# Design review: a minibinder for ThiS

The target is sulfur carrier protein ThiS from Dietzia.

Target sequence: MIVTVNGEDRTLADGATVRALVTELDLPDEGVAIAVDGVVVPSSGWDDAPLGAGAEIDVLTAVQGG

Starting binder sequence: NNLSKEELLKAYRETKKRINELIKKEEDKEEAQKLIEFALVFRMLFNGRIDHSSARNAWIEILGDEKKVDKMIEAYKNEDFEKLFKLLQ

This is the structural model for those sequences.
Amino acid sequence: MIVTVNGEDRTLADGATVRALVTELDLPDEGVAIAVDGVVVPSSGWDDAPLGAGAEIDVLTAVQGG
Amino acid sequence: NNLSKEELLKAYRETKKRINELIKKEEDKEEAQKLIEFALVFRMLFNGRIDHSSARNAWIEILGDEKKVDKMIEAYKNEDFEKLFKLLQ
């Protein structure tokens, strides 16, 4: 399935969770905020948050320059 | 009142500054994580991905307290960042 991450298309396995995306992007569990379709998903929920085709995902890491 | 586009941009920048300070000092990881989530909500709101009602609901979920969100919004609007960061401690 195809999702967007910060406006950029990415292909994920069907039925992928937010955790699967975190792994794909090689992100740490700390210093990261993720939203799915405008709703923040705390890291405690990443394993249980399935992604659908066309999901719009916003990711912010603590080390991104401001 | 809702934050203006200029107020949102300022809030985003100042929040990222605080995050960087906390990370550099290796202090208050819980506060830093809350601030990272705030910054993401500011960015989404600034970019028009969500509206103010959705942003408010997101902040309530992060803080767990609607009154704290009201005080947070007021502090950002007044650019009173010391009051804001004390609120999160």

All structures and the effects of all edits are inferred by computational prediction, not measured.

## Step 1: Leu40, Arg49, Ile50

In silico, changing binder leucine 40 to phenylalanine, arginine 49 to glutamate and isoleucine 50 to tyrosine should sharply lower affinity. Leu40, on helix 2, rests against target strand residues Ala33, Ile34, Ala35, Asp58 and Leu60. In the following loop, Arg49 forms salt bridges with target Glu56 and Asp58, and Ile50 meets target Gly38. The variant cannot be placed reliably, but crowding by the rings and repulsion between acids are plausible causes. The starting sequence remains the working design.

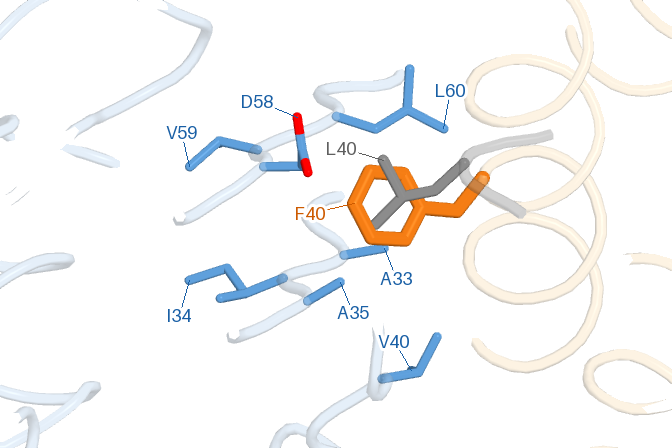
Leucine 40 to phenylalanine, with the old side chain gray, the new one orange and target residues, including Ala33, Ala35 and Leu60, blue. Each close-up shows one of several predicted models, with close polar atoms joined by dashes; only those that persist from model to model count as bonds in the text.

## Step 2: Gln33, Glu37, Arg43

With glutamine 33 to valine, glutamate 37 to valine and arginine 43 to glutamine, all on helix 2, predicted binding underperforms the working design. Val33 loses hydrogen bonds to the backbone of target Gly31 and Val32, while Val37 keeps target Val40 but loses Ala33. Arg43 hydrogen-bonds to target Asn6 and the Val59 backbone, residues that Gln43 only grazes. The lost bonds probably outweigh a new contact between binder Tyr12 and target Leu60.

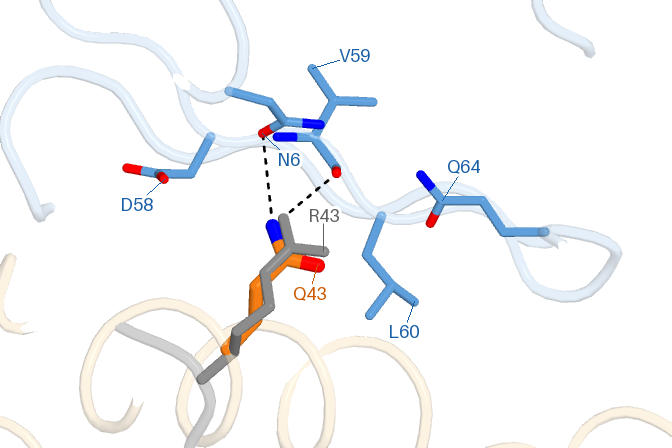
Arginine 43 to glutamine, with target Asn6, Asp58, Val59 and Leu60.

## Step 3: Arg43, Arg49

Given arginine 43 to threonine and arginine 49 to asparagine, modelled binding drops. Thr43 makes no lasting contact, and Asn49 replaces the salt bridges to target Glu56 and Asp58 with a hydrogen bond to Asp58. Short, neutral side chains seem to lack the reach and charge that suit this acidic patch. Neither edit is kept.

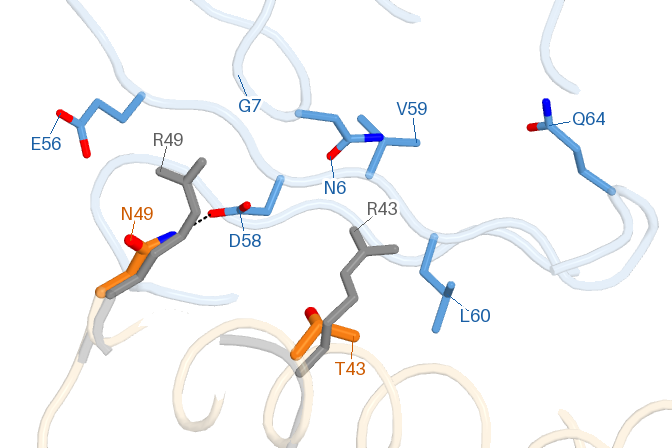
Arginine 43 to threonine and arginine 49 to asparagine, with target Asn6, Glu56 and Asp58.

## Step 4: Lys16, Ile36, Leu84

In the variant with lysine 16 to arginine, isoleucine 36 to leucine and leucine 84 to isoleucine, the predicted interaction is strengthened. On helix 1, Lys16 hydrogen-bonds to the backbone of target Gly65, whereas Arg16 bonds to that of Thr61 and Ala62. On helix 2, Leu36 retains target Gly31, Val32, Ala33 and Ala62 and adds Leu60 and Thr61. Position 84, on helix 5, has no stable target contact either way.

Binder Gln33 loses its bond to target Gly31, and binder Glu37 its contact with target Ala33. Broader packing or the new backbone bonds may more than compensate, though no edit is isolated. All three enter the working design.

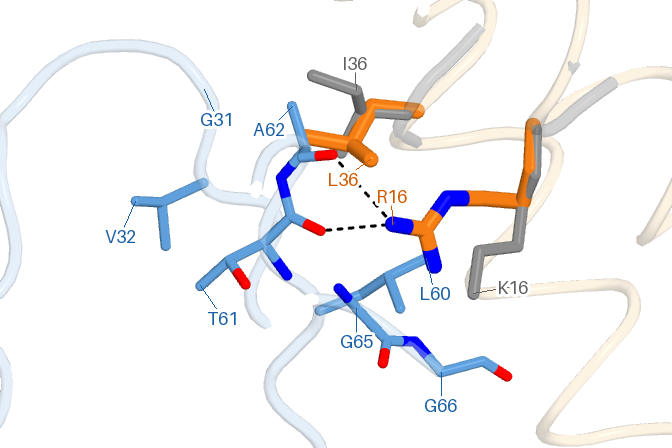
Isoleucine 36 to leucine and lysine 16 to arginine, with target Leu60, Thr61, Ala62 and Gly65.

## Step 5: Ile19, Leu40, Val41

In silico, isoleucine 19 to valine, leucine 40 to lysine and valine 41 to arginine should greatly lower affinity. Binder Ile19 and Val41 only brush target Ala62 and Val40, respectively, while Leu40 is extensively packed. No dependable pose emerges, so it is only an inference that lysine's charge is costly against the largely nonpolar strands. The working design stands.

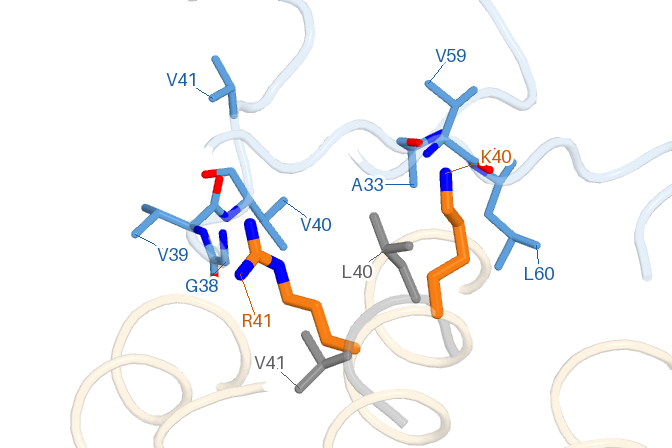
Leucine 40 to lysine and valine 41 to arginine, overlaid on the earlier design's pose, with target Ala33, Val40 and Leu60.

## Step 6: Leu8, Arg16

With leucine 8 to lysine and arginine 16 to methionine, both on helix 1, computed binding outperforms the working design. Position 8 has no persistent target contact before or after, and Met16 gives up arginine's contacts with target Thr61, Ala62 and Gly65. Binder Lys29 now also packs against its salt-bridge partner, target Glu30, but the contacts do not readily explain the gain. Both edits are carried forward.

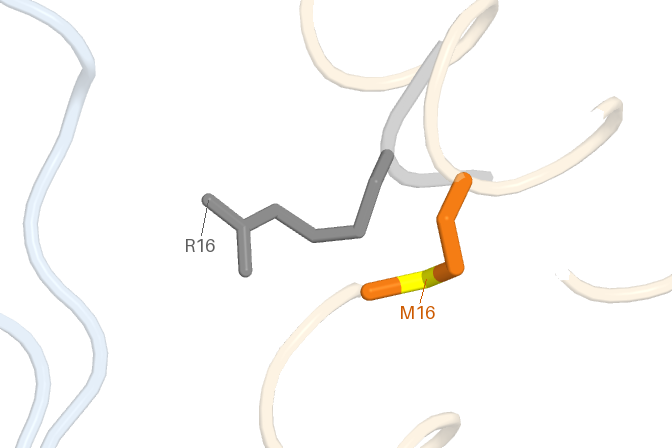
Arginine 16 to methionine, with the old binder overlaid on the new pose and no target residue near enough to draw.

## Step 7: Lys29, Leu36

Given lysine 29 to glutamate and leucine 36 to isoleucine, expected binding stays about level. The salt bridge to target Glu30 gives way to neighbouring like charges, and Ile36 keeps target Gly31, Ala33 and Ala62 but loses Val32 and Leu60. This suggests that the salt bridge contributes little, and it cautions against crediting Leu36 alone for step 4. The working design keeps Lys29 and Leu36.

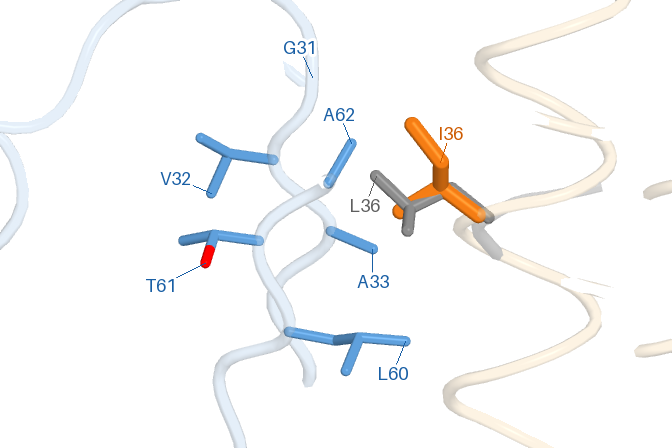
Leucine 36 to isoleucine, with target Gly31, Ala33, Leu60 and Ala62.

## Step 8: Glu37, Ala39, Arg43

In the variant with glutamate 37 to glutamine, alanine 39 to arginine and arginine 43 to tyrosine, the modelled interaction is greatly weakened. Gln37 still meets target Val40, and Arg39 lies against target Leu60, which alanine scarcely reaches. Tyr43 leans on target Asp58, forfeiting arginine's hydrogen bonds to Asn6 and Val59 and its packing against Leu60. A rigid ring is probably a poor substitute for arginine's flexible, multiple hydrogen-bond donors, although the other edits may share the cost.

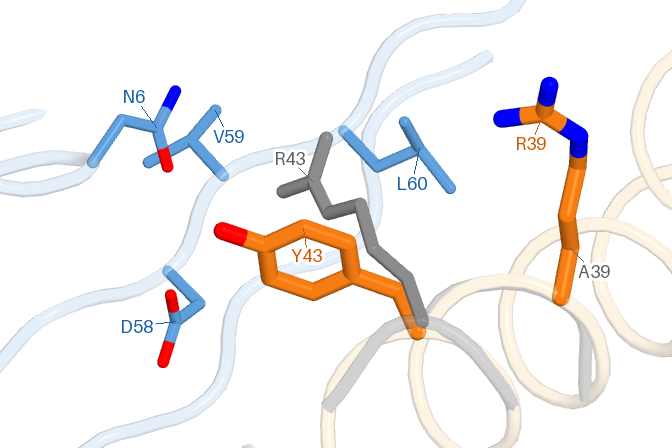
Arginine 43 to tyrosine and alanine 39 to arginine, with target Asn6, Asp58, Val59 and Leu60.

## Step 9: Leu36, Glu79, Lys86

In silico, leucine 36 to lysine, glutamate 79 to glycine and lysine 86 to glutamate should lower affinity substantially. Lys36 holds on to target Gly31 and Ala62 but loses Val32, Ala33 and Leu60. Binder positions 79, in a loop, and 86, on helix 5, have no lasting target contact in either form. A charge in the nonpolar site is the likeliest cause, though effects on the binder's fold remain possible.

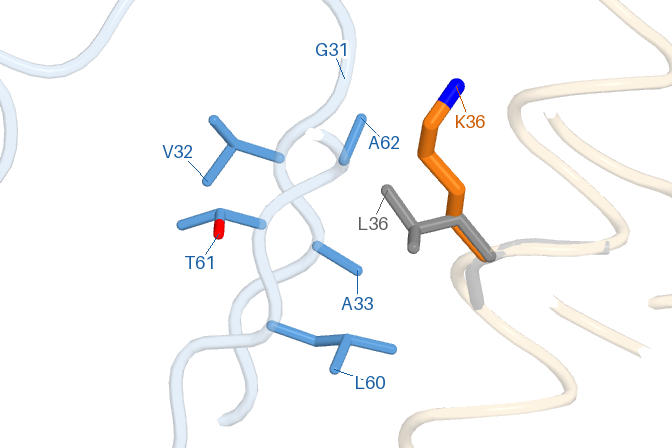
Leucine 36 to lysine, with target Gly31, Val32, Ala33, Leu60 and Ala62.

## Step 10: Asn20, Gln33, Arg49

With asparagine 20 to tryptophan, glutamine 33 to leucine and arginine 49 to proline, predicted binding falls far short of the working design. On helix 1, Trp20 trades target Val63 for Leu60, Thr61, Ala62 and Gln64. Leu33 loses the hydrogen bond to target Val32, and Pro49 abandons target Glu56 and Asp58. Elsewhere, binder Leu36 gains target Thr61, and binder Arg43 loses target Leu60. The added packing apparently cannot repay the lost polar contacts, and proline may also distort the loop.

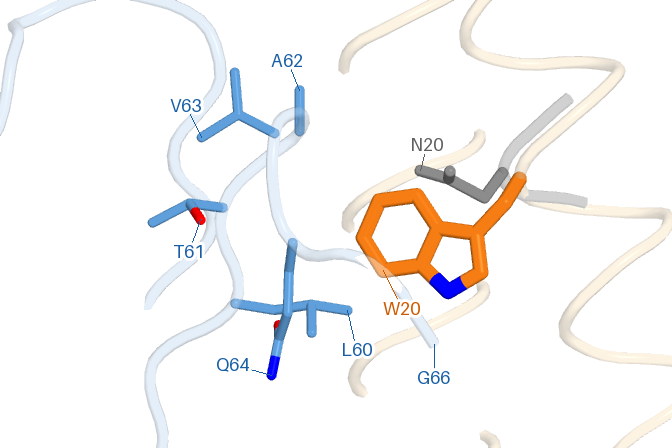
Asparagine 20 to tryptophan, with target Leu60 through Gln64.

## Step 11: Glu37, Val41

Given glutamate 37 to arginine and valine 41 to alanine, computed binding drops. Arg37 keeps the contact with target Val40 and adds Pro42, while Ala41 loses only a glancing touch on target Val40. These contacts do not account for the decline, and the working design is unchanged.

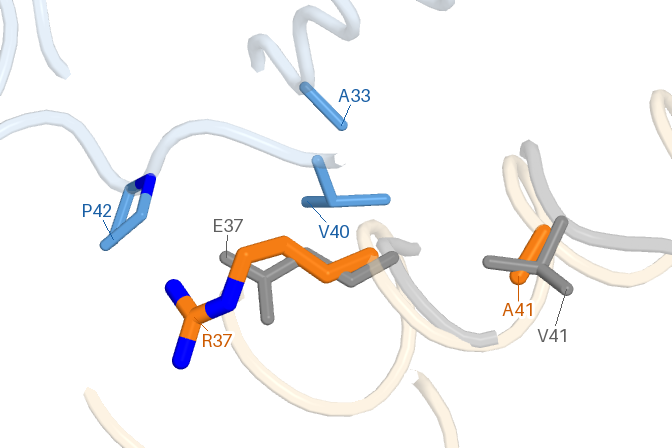
Glutamate 37 to arginine and valine 41 to alanine, with target Ala33, Val40 and Pro42.

## Step 12: Lys29, Leu36, Leu40

In the variant with lysine 29 to glutamate, leucine 36 to methionine and leucine 40 to glutamine, the predicted interaction is severely weakened. Its placement is too uncertain to assign contacts. Since Glu29 is tolerated in step 7, suspicion falls on replacing the two leucines, which both cover target Ala33 and Leu60. A polar amide at position 40 may suit that surface especially badly, but its effect is not separated from that of Met36.

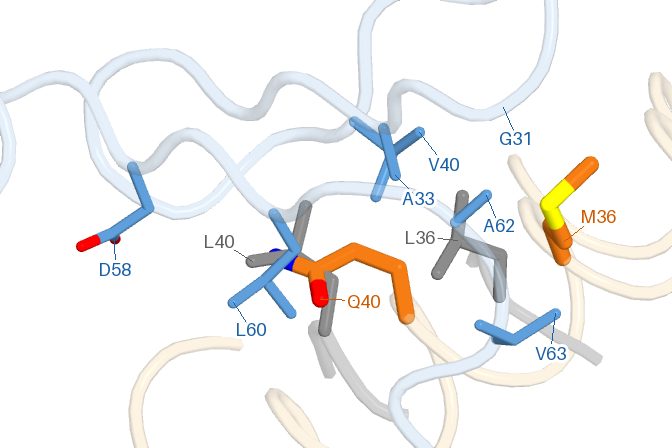
Leucine 36 to methionine and leucine 40 to glutamine, with target Gly31, Ala33, Asp58 and Leu60.

## Step 13: Leu36, Leu40, Arg49

In silico, leucine 36 to phenylalanine, leucine 40 to histidine and arginine 49 to asparagine should lower affinity steeply. The edits remove both leucines from the target's strands, along with the charge that pairs with target Glu56 and Asp58. No trustworthy bound arrangement is found. As in step 1, flat rings may fit poorly where leucine sits, but both variants also lose Arg49.

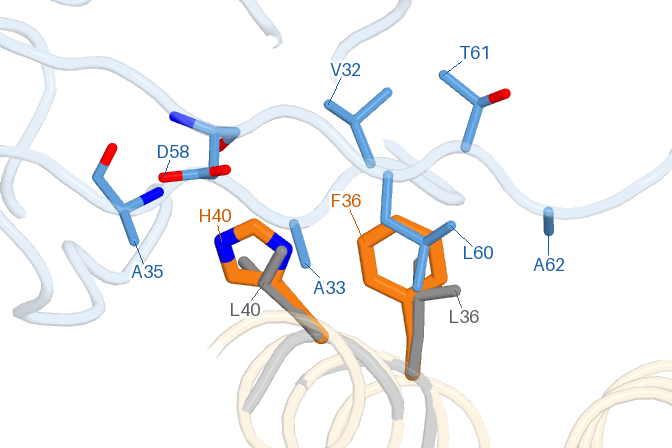
Leucine 36 to phenylalanine and leucine 40 to histidine, overlaid on the earlier design's pose, with target Ala33, Ala35 and Leu60.

## Step 14: Lys29, Gln33, Arg43

With lysine 29 to aspartate, glutamine 33 to methionine and arginine 43 to asparagine, modelled binding underperforms the working design. Asp29 lets go of target Glu30, and Met33 merely skims target Gly31 and Val32, without glutamine's hydrogen bond. Asn43 loses target Asn6, Val59 and Leu60. Asparagine can donate hydrogen bonds, but it is probably too short to deliver them from this point on the helix.

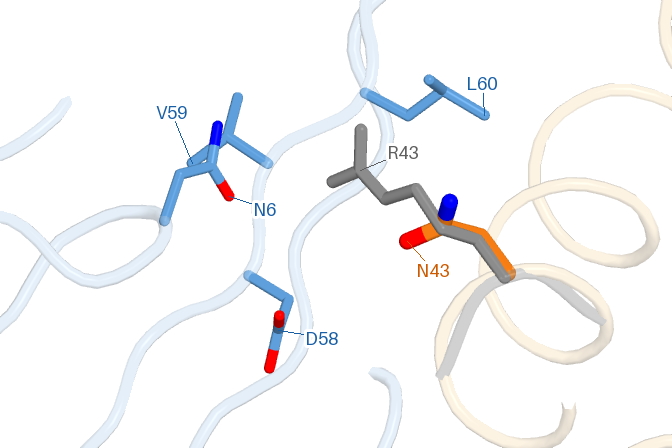
Arginine 43 to asparagine, with target Asn6, Asp58, Val59 and Leu60.

## Step 15: Lys29, Leu40, Ile50

Given lysine 29 to methionine, leucine 40 to isoleucine and isoleucine 50 to methionine, expected binding drops sharply. Met29 touches target Glu30 without a salt bridge, Ile40 exchanges target Ala35 for Val59, and Met50 still meets target Gly38. Such modest shifts hardly explain so large a loss. One possibility is that position 40 depends on shape as well as hydrophobicity, since isoleucine branches closer to the backbone than leucine.

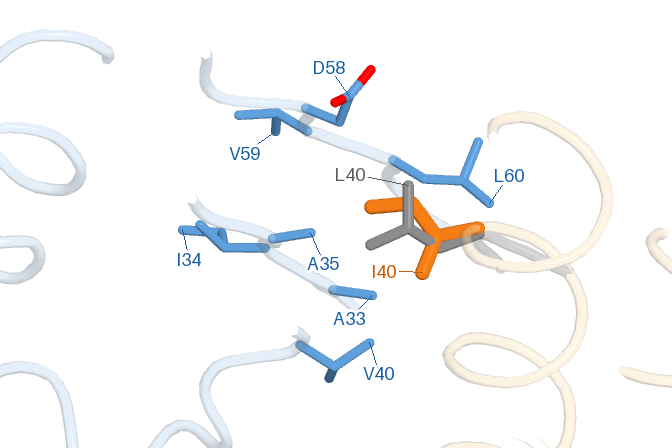
Leucine 40 to isoleucine, with target Ala33, Ile34, Ala35, Val59 and Leu60.

## Step 16: Asn20, Gln33, Val41

In the variant with asparagine 20 to glutamine, glutamine 33 to phenylalanine and valine 41 to leucine, the computed interaction is weakened. Gln20 leaves target Val63 for faint contacts with Leu60, Thr61 and Ala62, and Phe33 cannot keep the hydrogen bond to target Val32. Leu41 sits more fully against target Val40, but binder Leu36 loses target Ala62. The scattered losses seem to outweigh that gain.

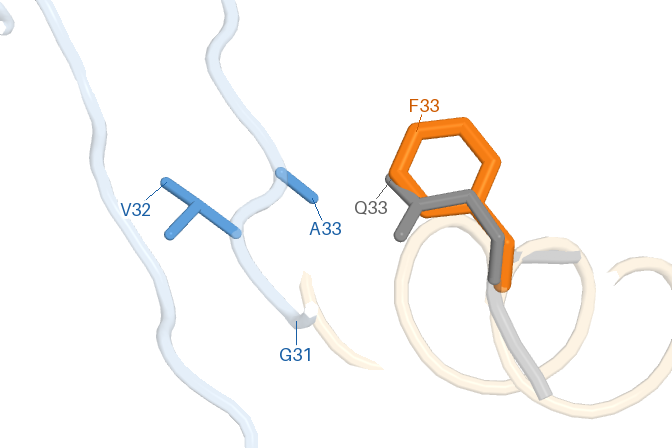
Glutamine 33 to phenylalanine, with target Gly31, Val32 and Ala33.

## Step 17: Lys29, Leu36, Arg43

In silico, lysine 29 to arginine, leucine 36 to glutamine and arginine 43 to histidine should lower affinity. Arg29 preserves the salt bridge to target Glu30. Gln36 stays against target Gly31, Val32 and Ala33, trading packing with Leu60 and Ala62 for a hydrogen bond to the Leu60 backbone. His43 makes no stable contact, so the missing bonds to target Asn6 and Val59 are a likely cost, perhaps alongside reduced nonpolar packing.

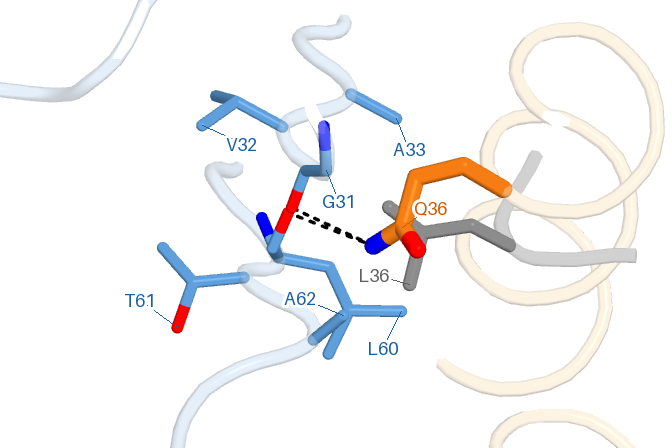
Leucine 36 to glutamine, with target Gly31, Val32, Ala33 and Leu60.

## The final design

The best design is the working design from step 6, which is predicted to bind far better than the start, with a confidently modelled interface. It carries leucine 8 to lysine, lysine 16 to methionine, isoleucine 36 to leucine and leucine 84 to isoleucine.

Final binder sequence: NNLSKEEKLKAYRETMKRINELIKKEEDKEEAQKLLEFALVFRMLFNGRIDHSSARNAWIEILGDEKKVDKMIEAYKNEDFEKIFKLLQ

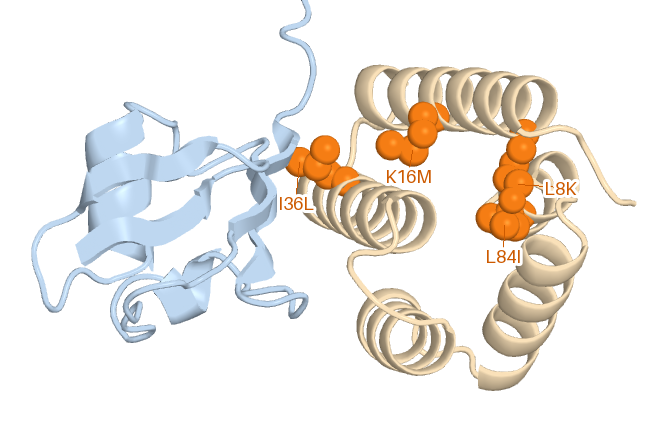
The final complex, with the target pale blue, the binder pale orange and side chains that differ from the start as orange spheres.

## What this target wants from a binder

The predictions favor a helix that lays aliphatic side chains across the target's strands around Ala33 and Leu60. Leucine is preferred at binder position 40, where every replacement, even isoleucine, occurs in a variant with far weaker predicted binding. Position 36 appears to accept leucine or isoleucine. Binder Met44, never edited, and Ile50 extend the packing to target Gly38.

Beside this patch, they favor long polar side chains: Arg43 for target Asn6 and the Val59 backbone, Arg49 for target Glu56 and Asp58, and Gln33 for the target Val32 backbone. Every variant that replaces one of these fares worse. The salt bridge from binder Lys29 looks dispensable, and position 16 need not contact the target.

Because the edits come in groups, these preferences are inferred from patterns across steps. The predictions argue against charged, polar or aromatic residues at positions 36 and 40, against shortening or neutralizing Arg43 and Arg49, and against trading the polar contacts of positions 33, 43 and 49 for extra bulk.